The target is a type II toxin-antitoxin system RelE/ParE family toxin from Rhizobiaceae.

Target sequence: MTVRLTVEAGRDLAEIARYTVTAFGVAQAMHYAALIEHAMGLLAENPLRPASRARDELRPGVRSMHLSRAAARRHAAAHVLYYHLVAGPDEAQDIVILRVLHERMEPLKRLVDANSPEKDSPP

Starting nanobody, numbered sequentially along the chain: ELQLVESGGGLVQAGGSLTVSCAASGFTISTYAVHWSRQAPGKERELVATIYRTGVTYYADTVKGRFTISRDNAKNTLYLQMNSLKPEDTAMYYCARFSIEGGATIYWGQGTQVTVSG

Computed backbone of the complex, before any changes:
């Protein structure tokens, strides 16, 4: 199972890295990058895992997982992965990370921009 | 067992180019976020670039547009291509990986010196 990011999710990661370095320094930025990678690895093992939630109210098939569910410490993370599953070319399912948003951000409007072209148009 | 070994540093004239490499062993480089950082004498370590498992990249504002992070998965090696080098790029360059398992630990290489003169 492959994990891919939309262009918008890639921008989200870059902005998180810039903010984290500026606010907390290099060690914490590297820690947060590793946490994001760990969370994506957990989804690759089981994209329907109990730590994730169905978010069909945002868009049918969308799920979310809060990064704190991948952290060793509570409150170590403030971002949410929003993703869906798509059929891969070899009948394997792929995970597409749609956005990585701060927990205080409203996801509905931000997912509209990420959803429209990528759902039906694989690269 | 986990090791990161940088190489390719050296002396280069301002405006020149240089590529540094980091050979990884004990883990598969394409399955983790890996980083280049640098430290100039008397200064704090600076995060220069990151490449995520997915290939998404981050660059510090001080190097964006001049430096390119990449990897060769077949050689298990991380690269930093540095163009339009400036004297302020002079530093020891380290590759790094963060490990969450068992505690917050950063694995650093020994570093490779880049010196930009002129």
């Amino acid at each position: 199972m492959t994990v891919r990011l939309t262009v918008e999710a890639g921008r989200d990661l870059a902005e998180i890295a810039r903010y984290t370095v500026t606010a907390f320094g290099v060690a914490q930025a590297m820690h947060y990058a590793a946490l994001i990678e760990h969370a994506m690895g957990l989804l690759a093992e089981n994209p329907l895992r109990p730590a994730s939630r169905a978010r069909d109210e945002l868009r049918p098939g969308v799920r979310s997982m809060h990064l704190s569910r991948a952290a060793a410490r509570r409150h170590a993370a403030a971002h949410v992965l929003y993703y869906h599953l798509v059929a891969g070319p070899d009948e394997a399912q792929d995970i597409v990370i749609l956005r990585v948003l701060h927990e205080r951000m409203e996801p509905l409007k931000r997912l509209v921009d990420a959803n429209s072209p990528e759902k039906d148009s694989p690269p | 067992e986990l090791q990161l070994v940088e190489s390719g540093g050296g002396l280069v004239q301002a405006g020149g180019s240089l590529t540094v490499s980091c050979a990884a062993s004990g883990f598969t480089i394409s399955t983790y976020a890996v980083h280049w950082s640098r430290q100039a004498p008397g200064k704090e370590r600076e995060l220069v670039a990151t490449i995520y498992r997915t290939g998404v990249t981050y660059y510090a504002d001080t190097v964006k547009g001049r430096f390119t992070i990449s990897r060769d998965n077949a050689k298990n090696t991380l690269y930093l291509q540095m163009n339009s080098l400036k004297p302020e790029d002079t530093a020891m360059y380290y590759c790094a990986r963060f490990s969450i398992e068992g505690g917050a630990t950063i694995y650093w290489g020994q570093g490779t010196q880049v010196t930009v003169s002129g």

Nothing here has been tested in an assay: the structures and all effects on binding are a model's predictions.

Q: The binder's V56 lies against target L5, G10 and L13, its A96 against M30, and its F98 against M30, H31 and A34. What does V56Q/A96I/F98Y do?

A: The candidate ranks worse, so the start remains the running best. Q56 hydrogen-bonds to the backbone of target G10 but leaves L13. I96 and Y98 keep their partners, while binder I106 loses target A27 and binder W108 loses M30. A polar group on a nonpolar patch or crowding near M30 could be responsible.

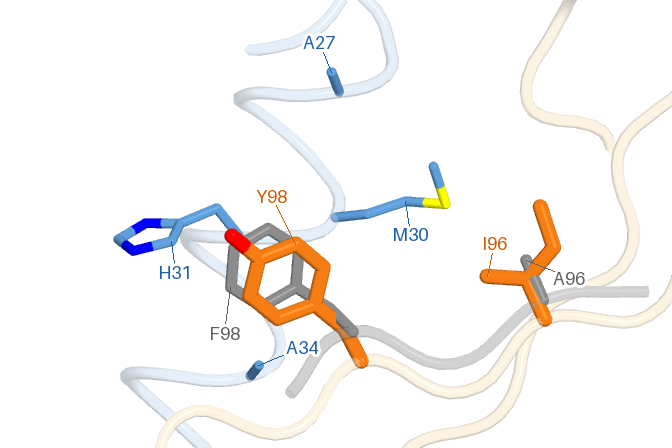
F98Y and A96I beside target A27, M30, H31 and A34, with old side chains gray, new ones orange and the target blue. In every panel, a dashed line is a polar contact in that particular model; the text counts only contacts that most of the models share.

Q: In CDR2, Y52 touches target L13, A33 and E37, R53 contacts E37 and makes a backbone hydrogen bond to it, and Y58 covers A14, A17 and R18. How does Y52T/R53Y/Y58T fare?

A: Predicted binding is far weaker, and the mutations are dropped. No reliable pose emerges. Replacing two broad rings with short threonines plausibly strips away packing, though R53Y may also contribute.

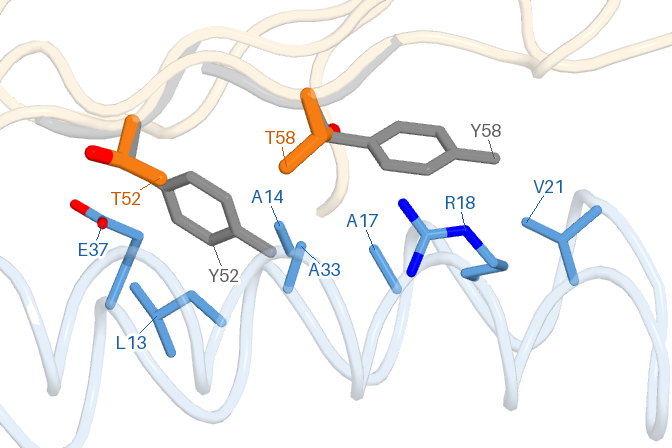
Y52T and Y58T overlaid on the earlier pose, near target L13, A14, A17, R18, A33 and E37.

Q: Suppose only binder Y52 changes, where it meets target L13, A33 and E37. What follows from Y52W?

A: This candidate is predicted to bind more tightly and becomes the running best. W52 keeps those partners and adds target A17, and the binder's A33 gains a backbone hydrogen bond to target E37. The larger indole ring probably covers more of this helical surface, where small alanines leave room.

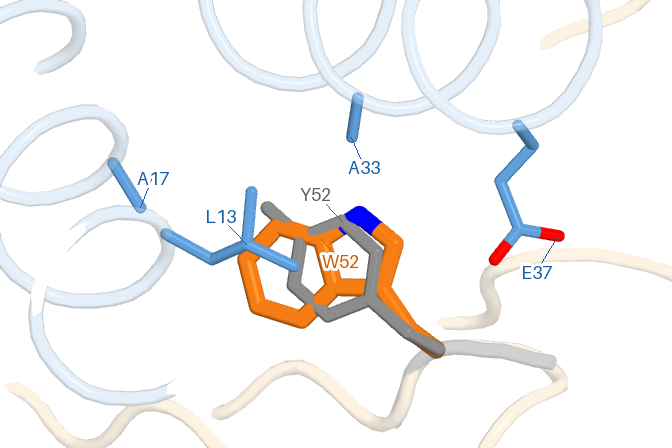
Y52W among target L13, A17, A33 and E37.

Q: Binder W52 now spans target L13, A17, A33 and E37. What happens with another hydrophobic residue there, in W52V?

A: It ranks far worse, and W52 stays. The model cannot place the binder with confidence. Hydrophobicity alone seems insufficient here, presumably because valine lacks the reach and flat face of an aromatic ring.

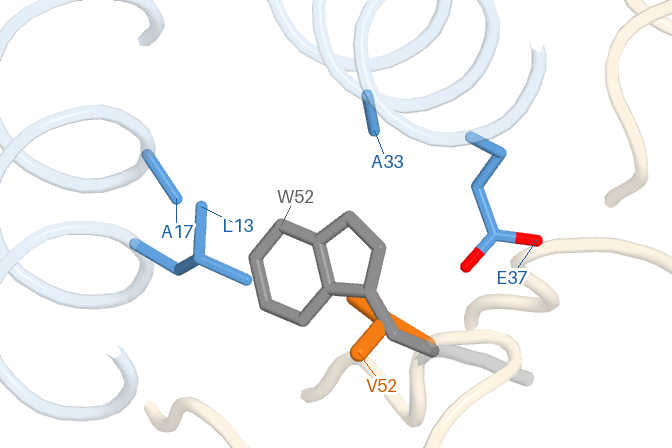
W52V overlaid on the earlier pose, with target L13, A17, A33 and E37.

Q: Binder H35 rests on target M30, T57 grazes target A14, and I106 meets target A27 and M30. What is the effect of H35M/T57W/I106M?

A: The mutations are predicted to weaken binding greatly, and none is kept. Without a dependable structure, the contacts offer no explanation. Disturbed packing around M30 and the bulk of W57 are both possibilities.

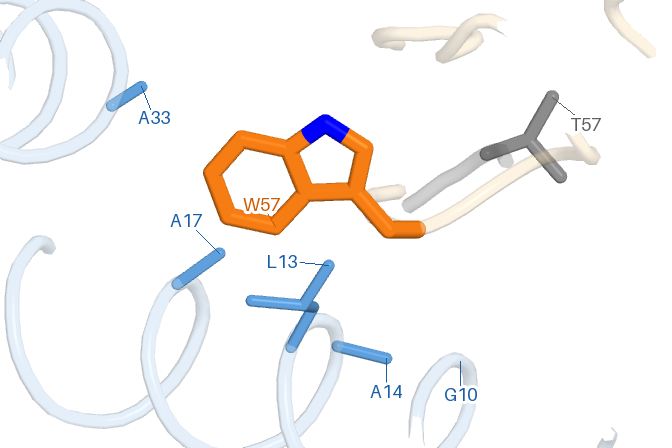
T57W near target G10, L13, A14, A17 and A33.

Q: Consider T54Y/Y58L/A96R. Binder T54 touches target L5, Y58 lies over target A14, A17 and R18, and A96 contacts target M30. Where does this candidate land?

A: It ranks far worse than the running best and is set aside, with its pose uncertain. Arginine brings bulk and charge beside a methionine, which looks unfavorable, but either CDR2 mutation could matter too.

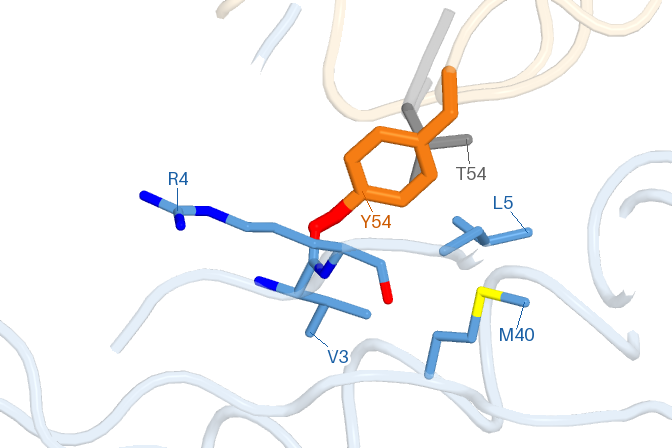
T54Y with target V3, R4, L5 and M40.

Q: Binder T54 sits against L5, on a strand of the target. What comes of T54V?

A: Predicted binding is much stronger, and V54 joins W52 in the running best. V54 still touches L5, and binder A33 and R53 actually lose their packing against target E37, so the contacts do not explain the gain. Valine has nearly threonine's shape, with a methyl in place of the hydroxyl. It may spare the cost of burying a polar group against leucine.

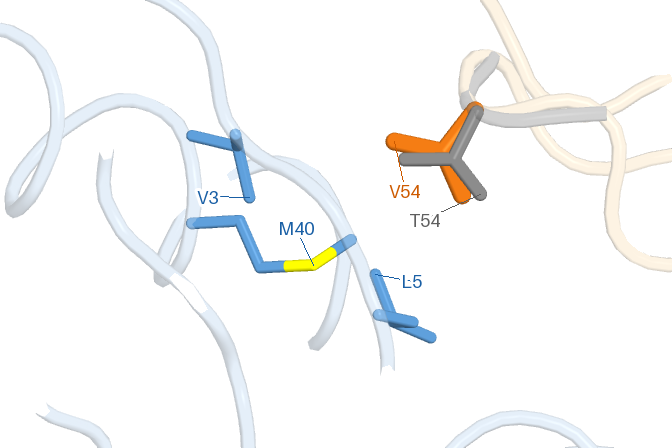
T54V beside target V3, L5 and M40.

Q: Binder F98 lies on target M30, H31 and A34. What does adding a hydroxyl through F98Y do on its own?

A: Predicted binding is about the same, and F98 is retained. Y98 meets the same residues, suggesting that the ring does the work. This also points toward V56Q or A96I as the trouble in the first candidate, although the background differs.

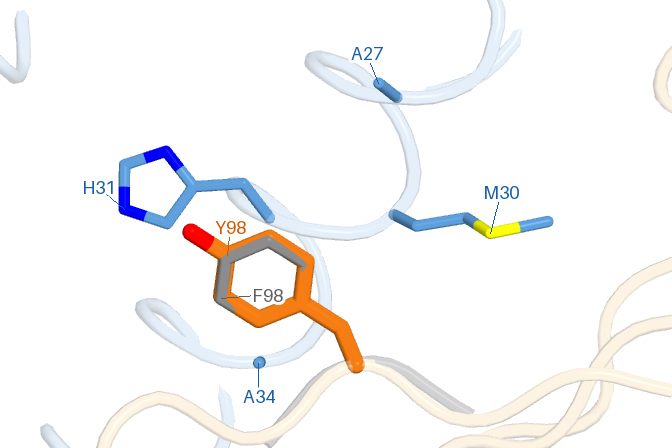
F98Y facing target A27, M30, H31 and A34.

Q: With V54 in place, binder W52 still contacts target L13, A17, A33 and E37. How does the reversal W52Y compare?

A: It is predicted to bind more weakly, so tryptophan remains. Y52 loses target A17, even as binder V54 picks up target V3 and M40 and binder A33 regains packing on E37. The comparison now agrees in both directions, supporting the idea that reaching A17 is useful.

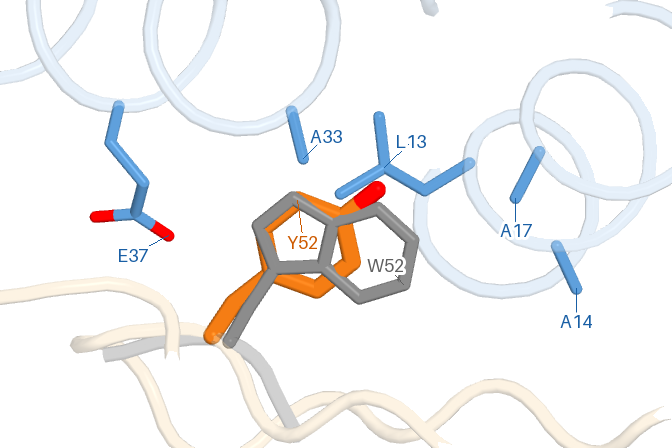
W52Y with target L13, A14, A17, A33 and E37.

Q: Binder Y32 only brushes target E37, while Y58 covers target A14, A17 and R18, and F98 covers target M30, H31 and A34. What about Y32L/Y58E/F98E?

A: The set is predicted to destabilize the complex severely and is discarded. L32 remains marginal. E58 touches target L13 and A14 and hydrogen-bonds to the A14 backbone, but gives up A17 and R18. E98 hydrogen-bonds to target H31 but leaves M30. Among other shifts, binder W52 loses A17 and V56 loses G10 and L13. The new hydrogen bonds probably cannot repay the lost packing and the cost of drawing carboxylates out of water.

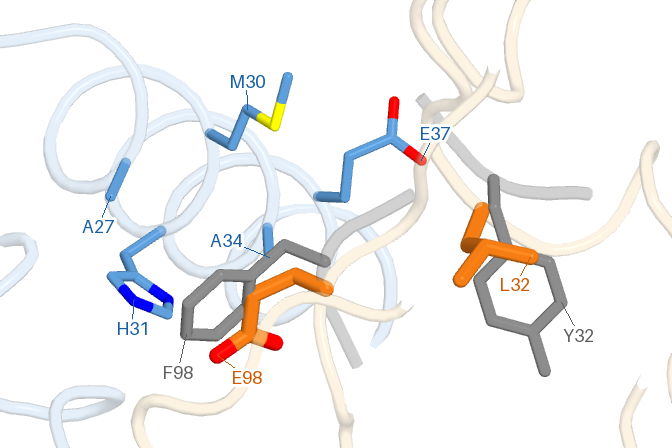
F98E and Y32L near target A27, M30, H31, A34 and E37.

Q: The binder's A33 makes a backbone hydrogen bond to target E37. What happens when A33K puts a positive charge near that glutamate?

A: The candidate ranks far worse, and alanine stays. No trustworthy pose is found. A likely reading is that lysine is too long for this site, whatever attraction the nearby charge offers.

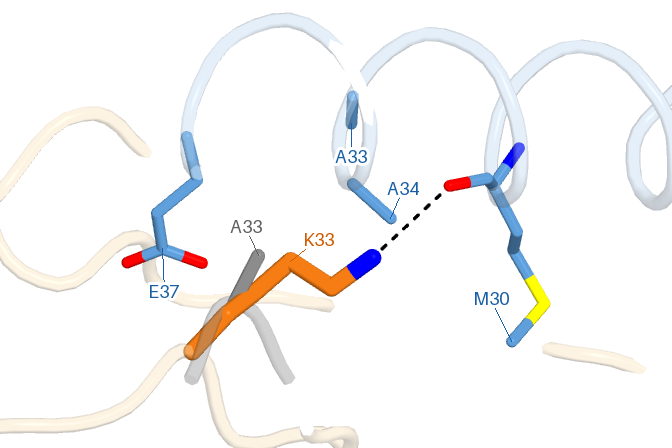
Binder mutation A33K beside target M30, A33, A34 and E37.

Q: Binder A33 bonds to target E37 through the backbone, W52 spans target L13, A17, A33 and E37, and V54 meets target L5. How does A33N/W52R/V54Y perform?

A: Binding is predicted to be far weaker, leaving the running best as it is. The docking is unresolved. Two residues that each helped singly are replaced, which may be enough to explain the result, and the effect of N33 cannot be separated.

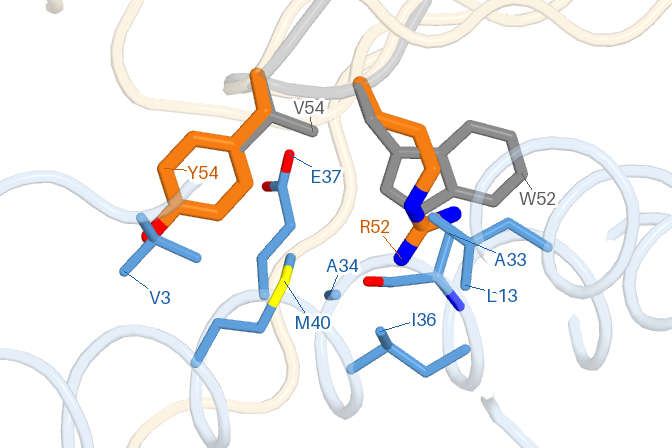
W52R and V54Y overlaid on the earlier pose, with target V3, L13, A33, E37 and M40.

Q: Binder A96 touches target M30. What does a longer nonpolar side chain do there, in A96M?

A: It is predicted to weaken binding sharply, so A96 is kept. M96 still contacts M30 and binder I100 gains target L35, but binder W108 loses M30, as it does in the candidate carrying A96I. Extra bulk at 96 probably disrupts how the surrounding side chains fit around the target's methionine.

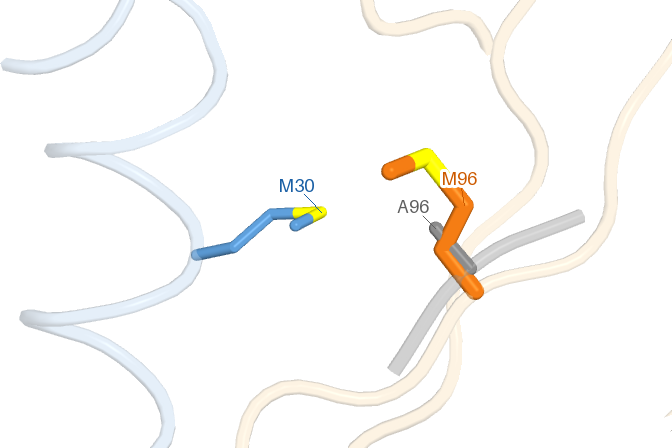
A96M next to target M30.

Q: Binder I29, in CDR1, has no consistent contact with the target. Does I29V matter?

A: The ranking is essentially unchanged, and the mutation is not adopted. V29 also makes no lasting contact, though binder A33 regains packing on target E37. Trimming a methyl group outside the interface appears to be tolerated.

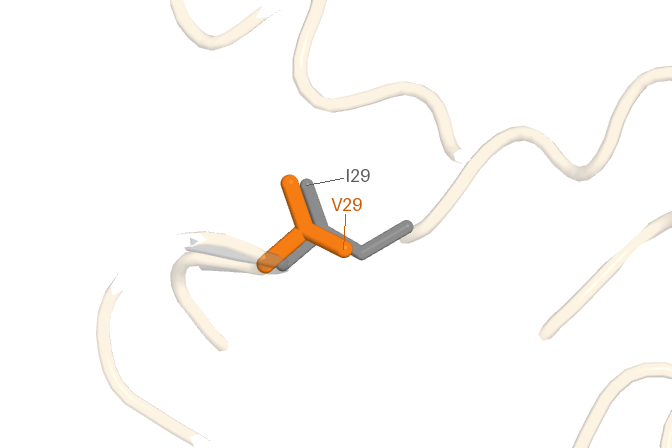
I29V, with no target residue near enough to be drawn.

Q: Binder I106 lies against target A27 and M30. What results from moving its branch point with I106L?

A: Predicted binding holds about level, and I106 stays. L106 only skims those residues, and binder W108 loses M30. That loss is tolerated here, so it is unlikely to be the whole explanation for A96M.

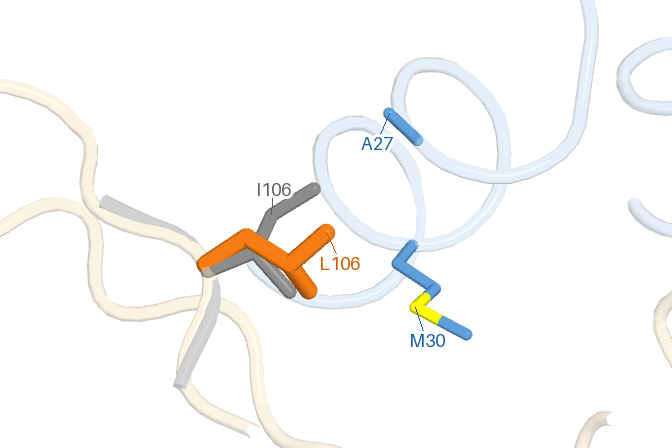
I106L beside target A27 and M30.

Q: Binder R53 makes a backbone hydrogen bond to target E37, I100 touches target A34, and A104 has no regular partner. What does R53K/I100L/A104D bring?

A: The candidate ranks better, and all three mutations enter the running best. K53 preserves the backbone bond, L100 contacts target H38 as well as A34, and D104 lightly touches target H31. Leucine may fit the helix better, and aspartate may offer the histidine a weak polar interaction, but no single mutation can be credited.

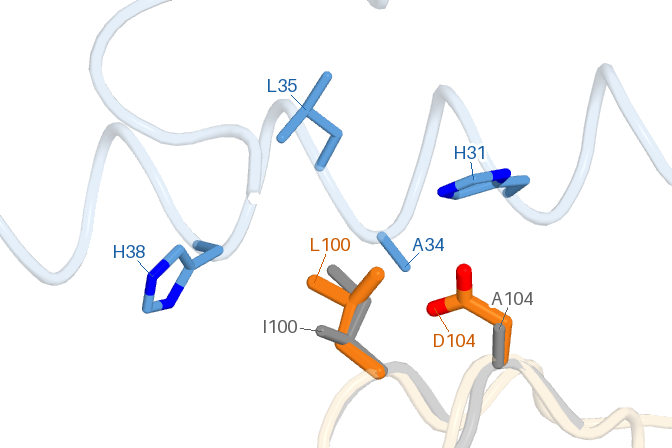
I100L and A104D along target H31, A34, L35 and H38.

Q: Binder A33 now both bonds to and rests against target E37. W52 covers target L13, A17, A33 and E37, and F98 covers target M30, H31 and A34. How does A33L/W52Y/F98Y compare?

A: Predicted binding is weaker, and the running best stands. L33 touches target A33 and E37 but loses the backbone bond, Y52 loses target A17, and Y98 adds a hydrogen bond to target H31. Binder V54 shifts from L5 to V3, and V56 from G10 and L13 to L5. Given the single mutations, W52Y probably explains at least part of the decline.

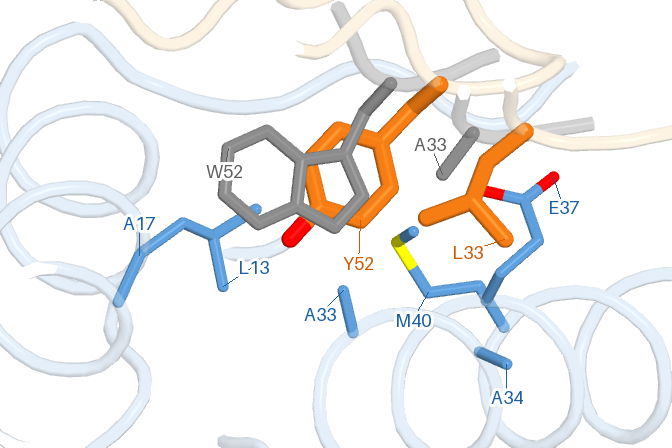
Binder mutations W52Y and A33L with target L13, A17, A33, A34, E37 and M40.

The best design overall carries Y52W/R53K/T54V/I100L/A104D. It ranks far better than the start, and its interface is modelled with confidence.

Its sequence: ELQLVESGGGLVQAGGSLTVSCAASGFTISTYAVHWSRQAPGKERELVATIWKVGVTYYADTVKGRFTISRDNAKNTLYLQMNSLKPEDTAMYYCARFSLEGGDTIYWGQGTQVTVSG

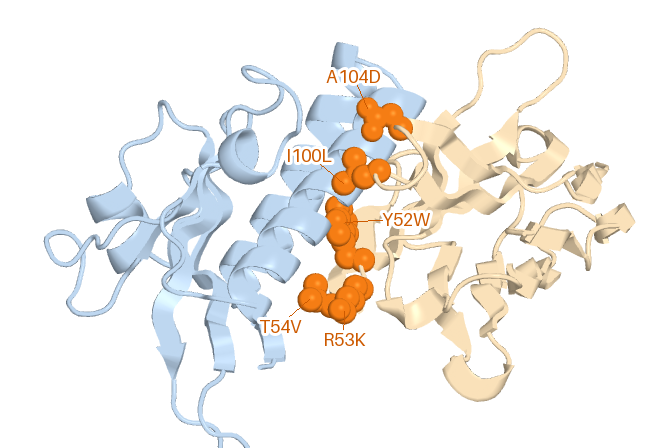
The whole final complex, with the target pale blue, the binder pale orange and the side chains that differ from the start as orange spheres.

The predictions favor a binder that fits closely against this target's largely nonpolar helical surface and the neighboring strand. The clearest preferences lie in CDR2: tryptophan at 52, spanning target L13, A17, A33 and E37, and a compact, nonpolar valine at 54 against target L5. Binder V56 and Y58 extend that surface, although they are only ever mutated alongside other positions.

A second patch surrounds target M30 with binder H35, A96, F98, I106 and W108. Here the model favors a small residue at 96 and accepts phenylalanine or tyrosine at 98 and isoleucine or leucine at 106. Binder K53, L100 and D104 are favored as a group. Target E37 is held by backbone hydrogen bonds from binder A33 and K53. In the framework, L47 rests on target V21 and V26 and D61 forms a salt bridge with target R18, but neither is tested.

The predictions argue against enlarging binder positions 33 and 96, shrinking 52 and, less certainly, trading the rings at 58 and 98 for small or charged side chains. Extra hydrogen bonds do not rescue the candidates that give up packing to make them.